Sixteen is a number I leave aside here; the subject is a nanobody and a bacterial histidine phosphatase

An aspartate on one of the target's helices brought a negative charge to this binding site, near a phenylalanine and a loop carrying histidine, threonine and valine. The target was a bacterial protein of the histidine phosphatase family, and the binder was a 125-residue nanobody. The structures and binding outcomes here all came from computer predictions, and none was measured.

Target sequence: MRSTMAPGGGSHRDACPPRKKRPPPRRRQSVLSVMDLFLIRHGQSQNNALPESQRVEDPGLTEIGHEQAKRLGEWISVLGLTKLVTSPFRRALQTTEPIRRATGLVPEVRTELHEQGGCYRGHTVENTVGRPGLTRAEIEQEFEGFGVADDIDGWWKSKPYEDFATARRRALELLQWTHKQFAETDERVAFVSHGDLMLLFLKHFHAETLDCPCNTSVTTVQIASGGGTQLTDFDRTEHLSPDLVTR

Starting nanobody: QVQLVETGGGLVQAGGSLRLSCAASGRTISSYTMAWFRQAPGTEREFVALINYKGLTLYADSVKGRFVISRDNDKNMAYLQMNSLKSEDTAIYYCGAARTRDLYEARSPDEYAYWGQGTQVTVSS

Backbone model:
């Protein structure tokens, strides 16, 4: 009879209450697994802090954003992360760096984690112009120790603005990829991504409408063997003092 | 709950300018799409302009090039700069806040949970 709680670190607040309740002979893969997914919104970026007329296509973090990311790295490092995956946007890469330092994990840069809309400039829908996004060489030069796939060569390739319908489908593809990679594992995976993509991702399995999460917030999702997917905690900011909470 | 209060309406000659302000309270507007709609007597409330949380804007064809929507999240304000005003712009102007993030859905007044009381703009010939 196995009714063990998964051992969690004392500081892992996104762990669910213990699941309980009967058993058979096992092949090695018959052990039930629960993977934990940690969705992290990037820290405050220069566009978050600027009037819209001054916003740029791929801003970095503000000083507040860097402090948020530092505190995030200290806090999340005790959660036993096994994988770290990040958006190719500069603000996400910068948010990921303290996590990399704290955990020793090699972040995997994946284009699918980018924000709704892609990389563009312009302030009116009809006047947007797609921009290339960072190249592999640019990411490797600035973000030493990140795993950059060969297909990141201007990761957006100056494609047009991505509408919400397209981003909703990309979020589903990301969820399906996540299930394929991790659903039969006990991995503890962090995705450093963006507010709109995270909300679109969650909408595929969570019915309630959610507000955009805070910068560097941590949202937890559990995926059980067999693919059951559940939001277990949303918009956690315990690593931030009140004056550092931004949206 | 978000409370919205419009100011800046009034009487202006054709060709003139006005700037409308929408002051929000109760919650920060930083995560909302903010919009201006207008309604002339005997008509339905008509979309004018919107600005989403990322600062991307969308305008009704009738106002493109003449009106500029903006927001200031630090002051919890949205604005509508109206230039080159025409008599056809005469209406009550309403500020709205919506949780929807899809720009094209946000052109529908049905997406807006919060509205101001409206401010009258009258353009004389």
């Amino acid at each position: 009879m196995r009714s063990t709680m998964a051992p969690g670190g004392g500081s892992h607040r996104d762990a669910c209450p213990p699941r309980k309740k009967r058993p058979p002979p096992r092949r090695r893969q018959s052990v039930l697994s629960v993977m934990d997914l940690f969705l992290i919104r990037h820290g405050q970026s220069q566009n978050n802090a600027l009037p819209e007329s001054q916003r740029v296509e791929d801003p970095g973090l503000t000083e507040i954003g860097h402090e948020q990311a530092k505190r995030l790295g200290e806090w999340i490092s005790v959660l036993g992360l096994t994988k770290l995956v990040t958006s190719p946007f500069r603000r996400a890469l910068q948010t990921t760096e303290p996590i990399r330092r704290a955990t020793g994990l090699v972040p995997e840069v994946r284009t699918e984690l980018h924000e709704q809309g892609g990389c563009y400039r312009g302030h009116t829908v009809e006047n947007t112009v797609g921009r290339p996004g960072l190249t592999r060489a640019e990411i490797e030069q600035e973000f030493e120790g990140f795993g950059v796939a060969d297909d990141i060569d201007g990761w957006w390739k100056s494609k047009p603005y991505e509408d919400f319908a397209t981003a909703r489908r990309r979020a589903l593809e990301l969820l399906q990829w996540t299930h394929k990679q991790f659903a039969e594992t006990d991995e503890r995976v962090a995705f450093v991504s963006h507010g709109d993509l995270m909300l679109l991702f969650l909408k595929h399995f969570h019915a309630e409408t959610l507000d955009c999460p805070c910068n560097t917030s941590v949202t937890t999702v559990q995926i059980a063997s067999g693919g059951g997917t559940q939001l277990t905690d949303f918009d956690r900011t315990e690593h931030l003092s009140p004056d550092l909470v931004t949206r | 709950q978000v409370q919205l209060v419009e100011t800046g309406g009034g009487l202006v000659q054709a060709g003139g300018s006005l700037r409308l302000s929408c002051a929000a309270s109760g919650r920060t507007i930083s995560s909302y799409t903010m919009a201006w709609f207008r309604q002339a007597p005997g008509t339905e409330r008509e979309f004018v302009a919107l600005i989403n949380y990322k600062g991307l804007t969308l305008y009704a064809d009738s106002v493109k090039g003449r009106f500029v929507i903006s927001r200031d999240n630090d002051k919890n304000m949205a604005y509508l700069q109206m230039n080159s005003l025409k008599s056809e712009d005469t209406a009550i102007y309403y500020c709205g806040a919506a949780r929807t993030r899809d720009l094209y859905e946000a052109r529908s007044p049905d997406e807006y949970a919060y509205w101001g009381q409206g401010t009258q703009v009258t353009v004389s010939s």

Numbering runs sequentially along each chain and follows no antibody scheme. The aspartate was the target's D196, which formed salt bridges with the nanobody's K54 in CDR2 and R101 in CDR3. CDR2 also lay along the target's H123–V125 loop. Each step edited the best design so far and was compared with it. Edited residues are always the nanobody's, and the residues they touch are the target's.

1. R101V replaced the CDR3 arginine that paired with D196 and rested against F164, L199 and C212. The variant underperformed badly in silico and was dropped. It could not be placed reliably on the target. Valine has neither arginine's charge nor its reach, so it probably gave up both the salt bridge and much of the packing.

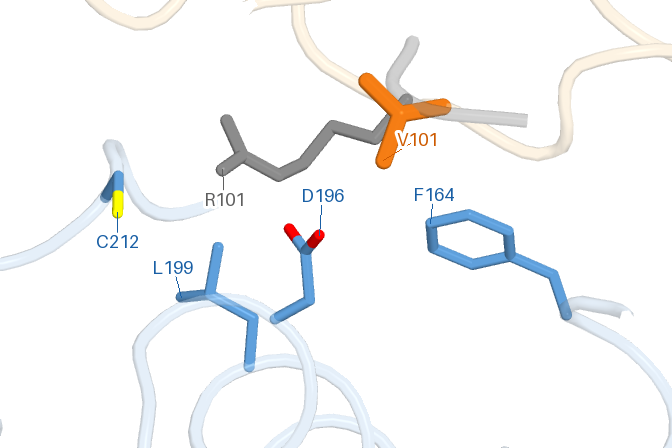
R101V beside the target's F164, D196, L199 and C212, with the old side chain in gray, the new one in orange and target residues in blue. Only one of the repeated predictions is pictured each time, with dashes for its possible hydrogen bonds; a bond that most other predictions lack is treated as absent in the text.

2. L56V/Y104V shortened a CDR2 leucine nestled against H123, T124, V125 and Y161, along with a CDR3 tyrosine that grazed V125. The modelled interaction got much weaker, and the pair was discarded. No dependable binding arrangement emerged. The leucine had more contact to lose, but this step could not separate the edits.

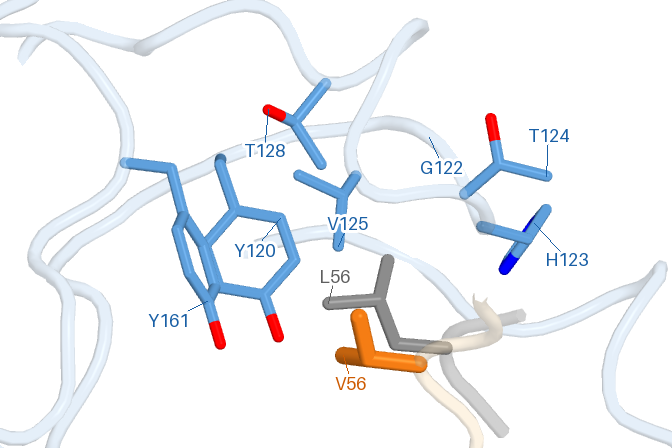
L56V with the target's Y120, G122–V125, T128 and Y161.

3. D102S changed a CDR3 aspartate that lay against F164. This edit underperformed by a wide margin in silico and was not kept. The complex became too uncertain to read, which the lost packing alone hardly explains. The aspartate may have helped hold CDR3 in shape.

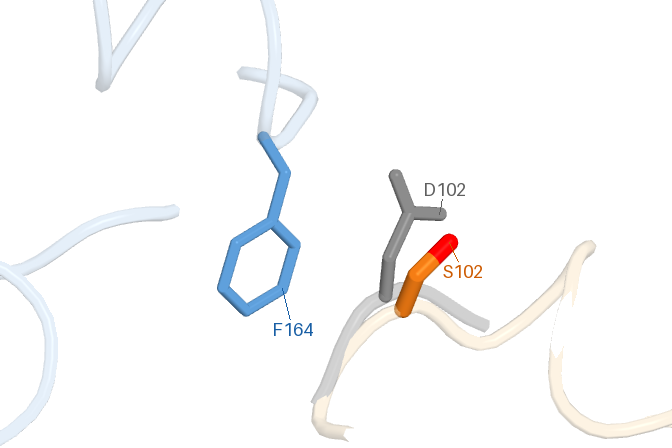
D102S next to the target's F164.

4. K54R exchanged one positive residue for another in CDR2. The lysine had formed a salt bridge with D196 and hydrogen bonds to Q116, while its backbone bonded to the target's R55. The modelled interaction got stronger, making this the best design so far. Arginine kept all those contacts. The nanobody's L56 traded T124 for Y120, its L58 reached E126 and its L103 met V125. Arginine's broad charged tip may have suited this polar spot better and let the loops settle.

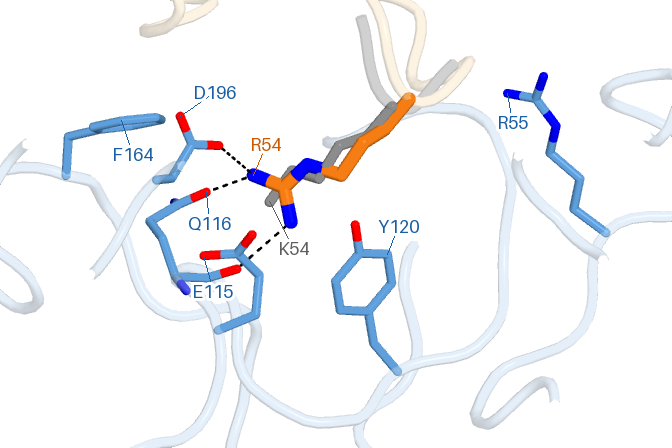
K54R among the target's R55, E115, Q116, Y120, F164 and D196.

5. I51E/R54N/T57Y altered CDR2, where I51 leaned on E52, R54 held D196 and Q116, and T57 hydrogen-bonded to the H123–V125 loop. In silico the combination fell far short and was abandoned. There was no trustworthy placement to inspect. Losing the positive charge, putting an acid beside E52 or crowding the loop with tyrosine could each have contributed.

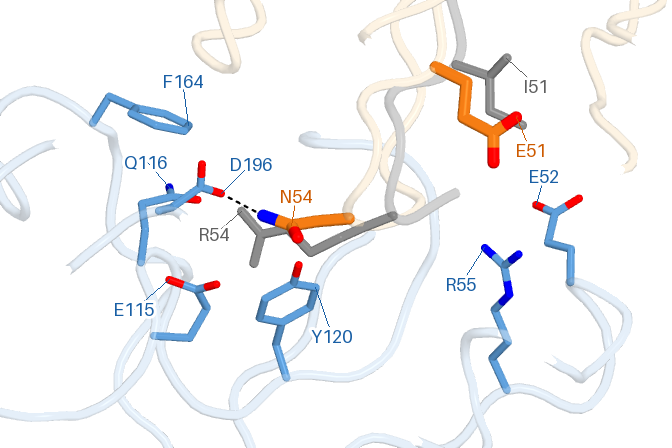
R54N and I51E near target residues including E52, Q116 and D196.

6. R27H/R54P replaced a CDR1 arginine that brushed D211 and the CDR2 arginine bonded to R55, Q116 and D196. The modelled interaction weakened, so both arginines stayed. H27 made no lasting contact, and P54 only skimmed the surface. The nanobody's Y53 left D196 for hydrogen bonds with R41 and N48. The loss of the network at position 54 was a plausible cause, though the edits came together.

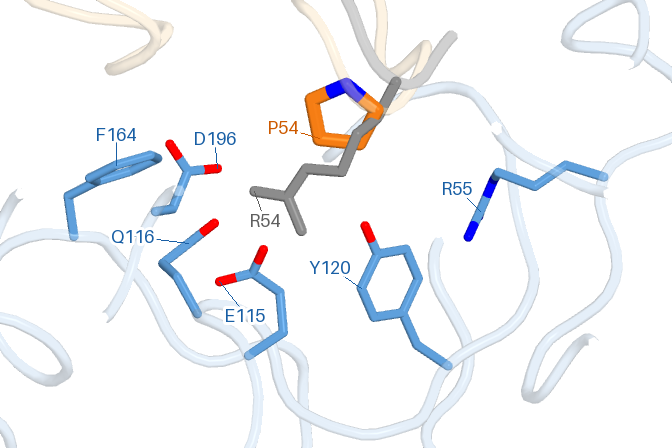
R54P with the target's R55, E115, Q116, Y120, F164 and D196.

7. G55Y/T57P/Y59F also targeted CDR2. G55 lightly touched E52, R55 and H123, T57 paired backbone to backbone with H123 and V125, and Y59 grazed T124. The result underperformed heavily in silico and was set aside. Y55 rested on R55 and P57 on T124, but the backbone pairing vanished, as did the bond from the nanobody's R54 to R55. F59 had no stable partner. Proline lacks a backbone NH, which probably hurt the pairing, and tyrosine may have crowded the glycine's position.

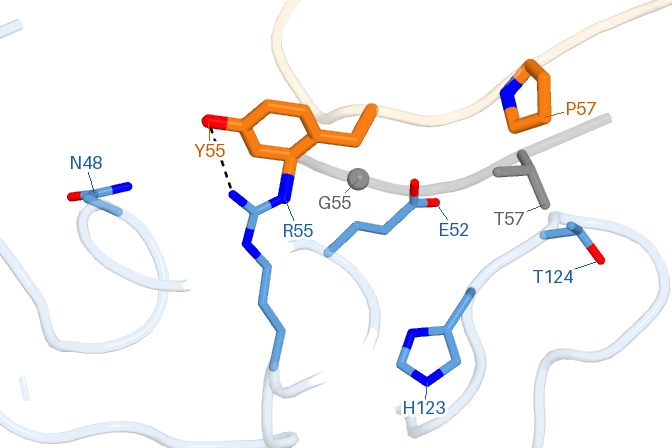
T57P and G55Y beside the target's N48, E52, R55, H123 and T124.

8. L56V was tried alone, at a leucine now touching Y120, H123, V125 and Y161. The modelled interaction became far weaker, and leucine was retained. Once more the nanobody had no reliable placement, so this edit could have accounted for step 2 by itself. Valine is also hydrophobic, but it is shorter and branches nearer the backbone, so it probably filled this niche poorly.

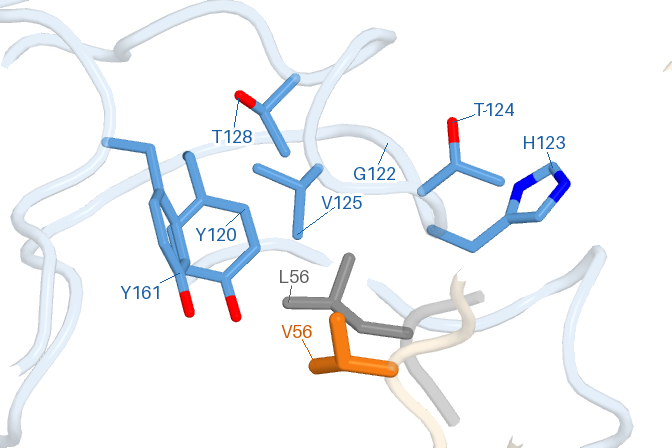
L56V amid the target's Y120, G122–V125, T128 and Y161.

9. S31T/T57I/L58M changed a CDR1 serine with no regular partner, the threonine bonded to the H123–V125 loop, and a leucine lying on V125 and E126. The variant outperformed in silico and became the best design so far. T31 reached R247, and M58 stayed on V125. I57 kept the backbone pairing and leaned on T124, though threonine's side-chain hydrogen bonds were gone. The added packing may have helped, but no single edit could be credited.

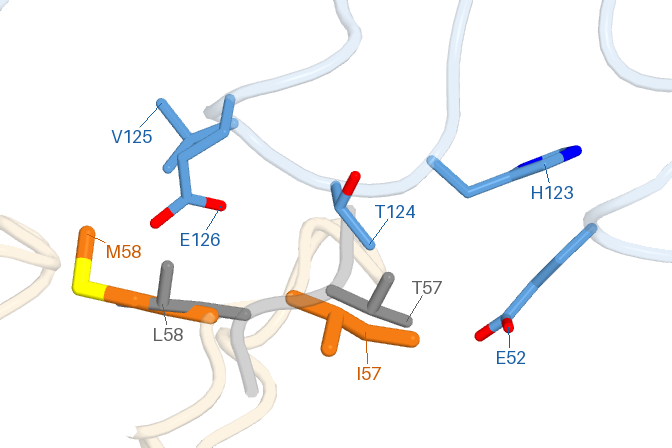
T57I and L58M along the target's H123–E126 stretch, with E52 also drawn.

10. M58Y/R101M replaced the methionine on V125 and the arginine that contacted F164, C212 and D196. The modelled interaction got weaker, and neither edit was carried forward. Y58 shifted to E126, while M101 touched F164 and D196 without a salt bridge. Methionine's length may have preserved some packing that valine could not in step 1. The missing charge was a likely cost, although Y58 may have shared the blame.

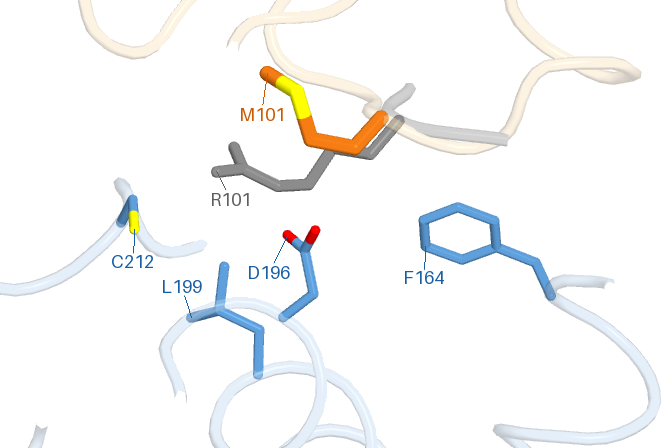
R101M with the target's F164, D196, L199 and C212.

11. G55Q/L56E/Y104M changed the glycine just touching E52 and H123, the leucine against Y120, H123, T124 and Y161, and the tyrosine at the edge of V125. This set underperformed severely in silico and was rejected. Its position on the target was unresolved. A carboxylate in the leucine's aromatic-lined niche was a likely problem, though not one tested alone.

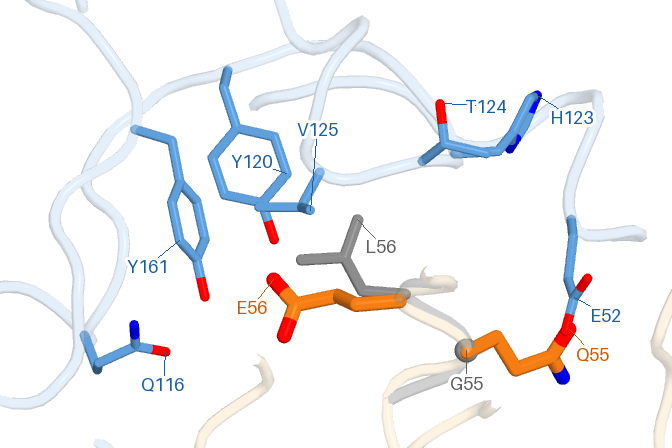
L56E and G55Q laid onto the earlier design's pose, near target residues including E52, H123 and Y161.

12. L56K/I57T put lysine in that same leucine's place and restored threonine where isoleucine paired with H123 and V125 and rested on T124. A much weaker modelled interaction followed, leaving the best design so far unchanged. K56 still touched H123 and Y161 and found hydrogen bonds to T128 and the backbone of G122, but T57 lost the backbone link to V125. Since threonine had been tolerated before, lysine was the likelier cause, perhaps by disturbing the fit along the loop.

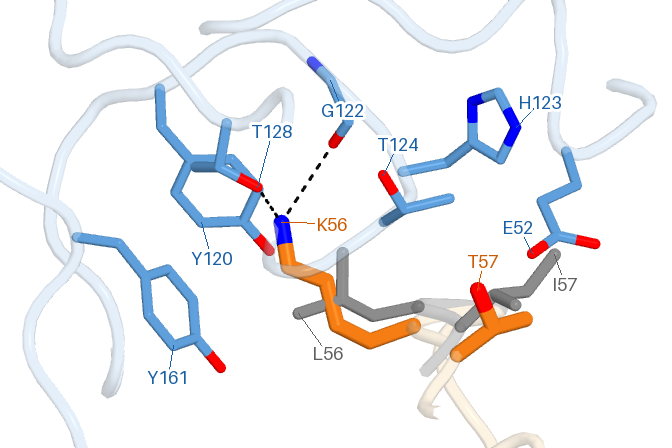
L56K and I57T beside target residues including G122, H123, T124, T128 and Y161.

13. L103P/D110E edited CDR3, where the leucine only brushed Y161 and the aspartate had no persistent target contact. The pair outperformed in silico, giving a new best design so far. P103 settled against V125 and F164, E110 stayed unengaged, and the nanobody's R101 let go of C212. Proline may have added nonpolar contact while stiffening the loop, though an indirect effect of E110 could not be excluded.

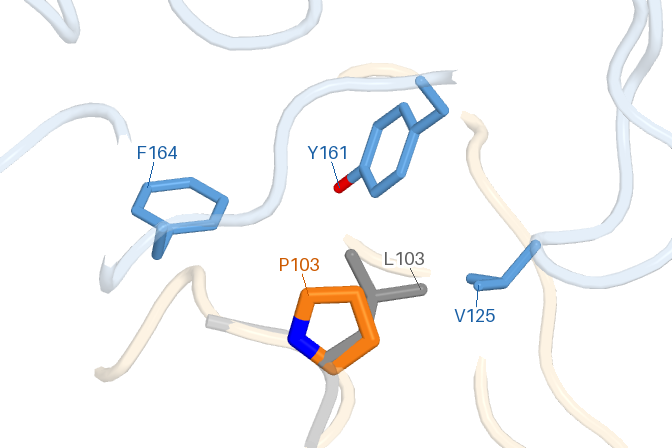
L103P among the target's V125, Y161 and F164.

14. I57T/P103L reverted the isoleucine lying along H123–V125 and the proline touching V125 and F164. The modelled interaction lost strength, so both reversions were dropped. T57 regained its side-chain hydrogen bonds, but L103 merely grazed Y161. The nanobody's R54 also lost contact with E115 and its Y104 with V125, while its R101 recovered C212. Nonpolar packing seemed to be worth more here than the restored hydrogen bonds.

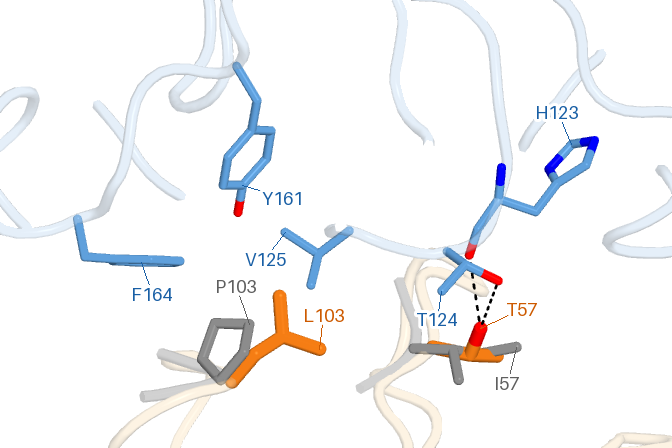
I57T and P103L with the target's H123–V125, Y161 and F164.

15. R54Q/D102I replaced the arginine engaging R55, E115, Q116 and D196 and the aspartate resting on F164. The variant greatly underperformed in silico and went no further. No credible complex was predicted. Glutamine cannot form a salt bridge, and position 102 had already proved sensitive, so either edit might have been enough.

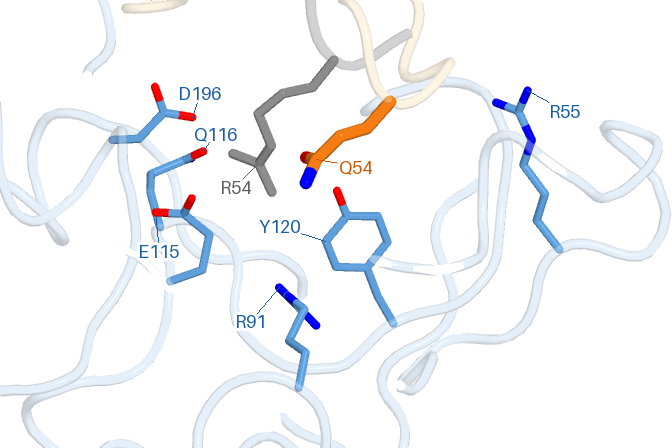
R54Q near the target's R55, R91, E115, Q116, Y120 and D196.

16. Y53I/A98S changed a CDR2 tyrosine that lay against D196 and hydrogen-bonded to it, plus a CDR3 alanine without a regular target partner. The modelled interaction was essentially unchanged, and the best design so far stood. Neither new residue made lasting contact, and the nanobody's R54 lost its backbone bond to R55. The tyrosine's bond apparently mattered little, perhaps because the salt bridges to D196 remained.

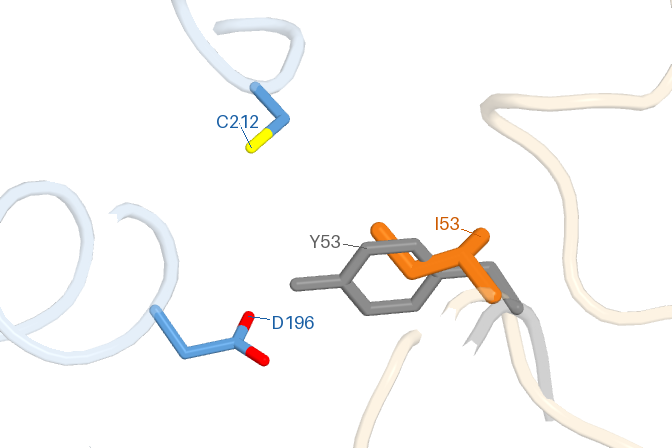
Y53I beside the target's D196 and C212.

The best design overall came from step 13 and carried S31T/K54R/T57I/L58M/L103P/D110E. It far outperformed the starting nanobody in silico, although its interface was predicted with only moderate confidence.

Final nanobody: QVQLVETGGGLVQAGGSLRLSCAASGRTISTYTMAWFRQAPGTEREFVALINYRGLIMYADSVKGRFVISRDNDKNMAYLQMNSLKSEDTAIYYCGAARTRDPYEARSPEEYAYWGQGTQVTVSS

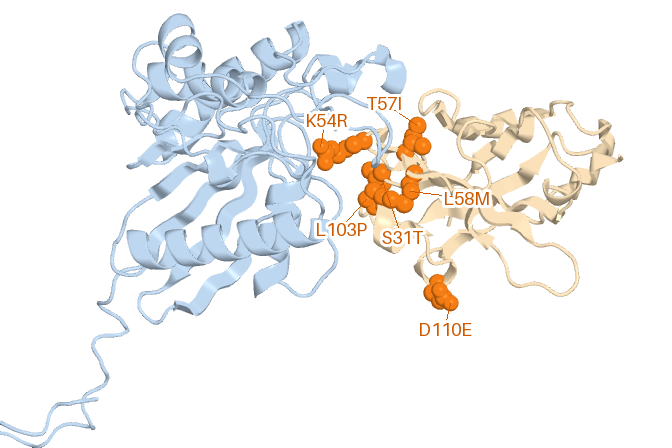
The whole final complex, with the target in pale blue, the nanobody in pale orange and side chains that differ from the start as orange spheres.

The predictions favored long, positive side chains facing the target's D196. That meant arginine at nanobody position 54, where it beat lysine and also bonded to Q116, and at 101, where it also lay on F164. Along the target's H123–V125 loop, they favored leucine at nanobody position 56 and intact backbone pairing at 57. The nanobody's I57, M58 and P103 supplied nonpolar packing around the target's T124, V125 and F164, though each arrived with other edits. Aspartate was preferred at 102 for reasons the contacts left unclear, while Y53 appeared replaceable. The nanobody's K64 and R99 formed salt bridges with the target's E126 and D211, but neither was tested.

The clearest edits to avoid in these predictions were L56V, R101V and D102S, each very costly alone. Combined edits also argued against a neutral residue at 54, a charge at 56, a larger residue in place of G55 and proline at 57.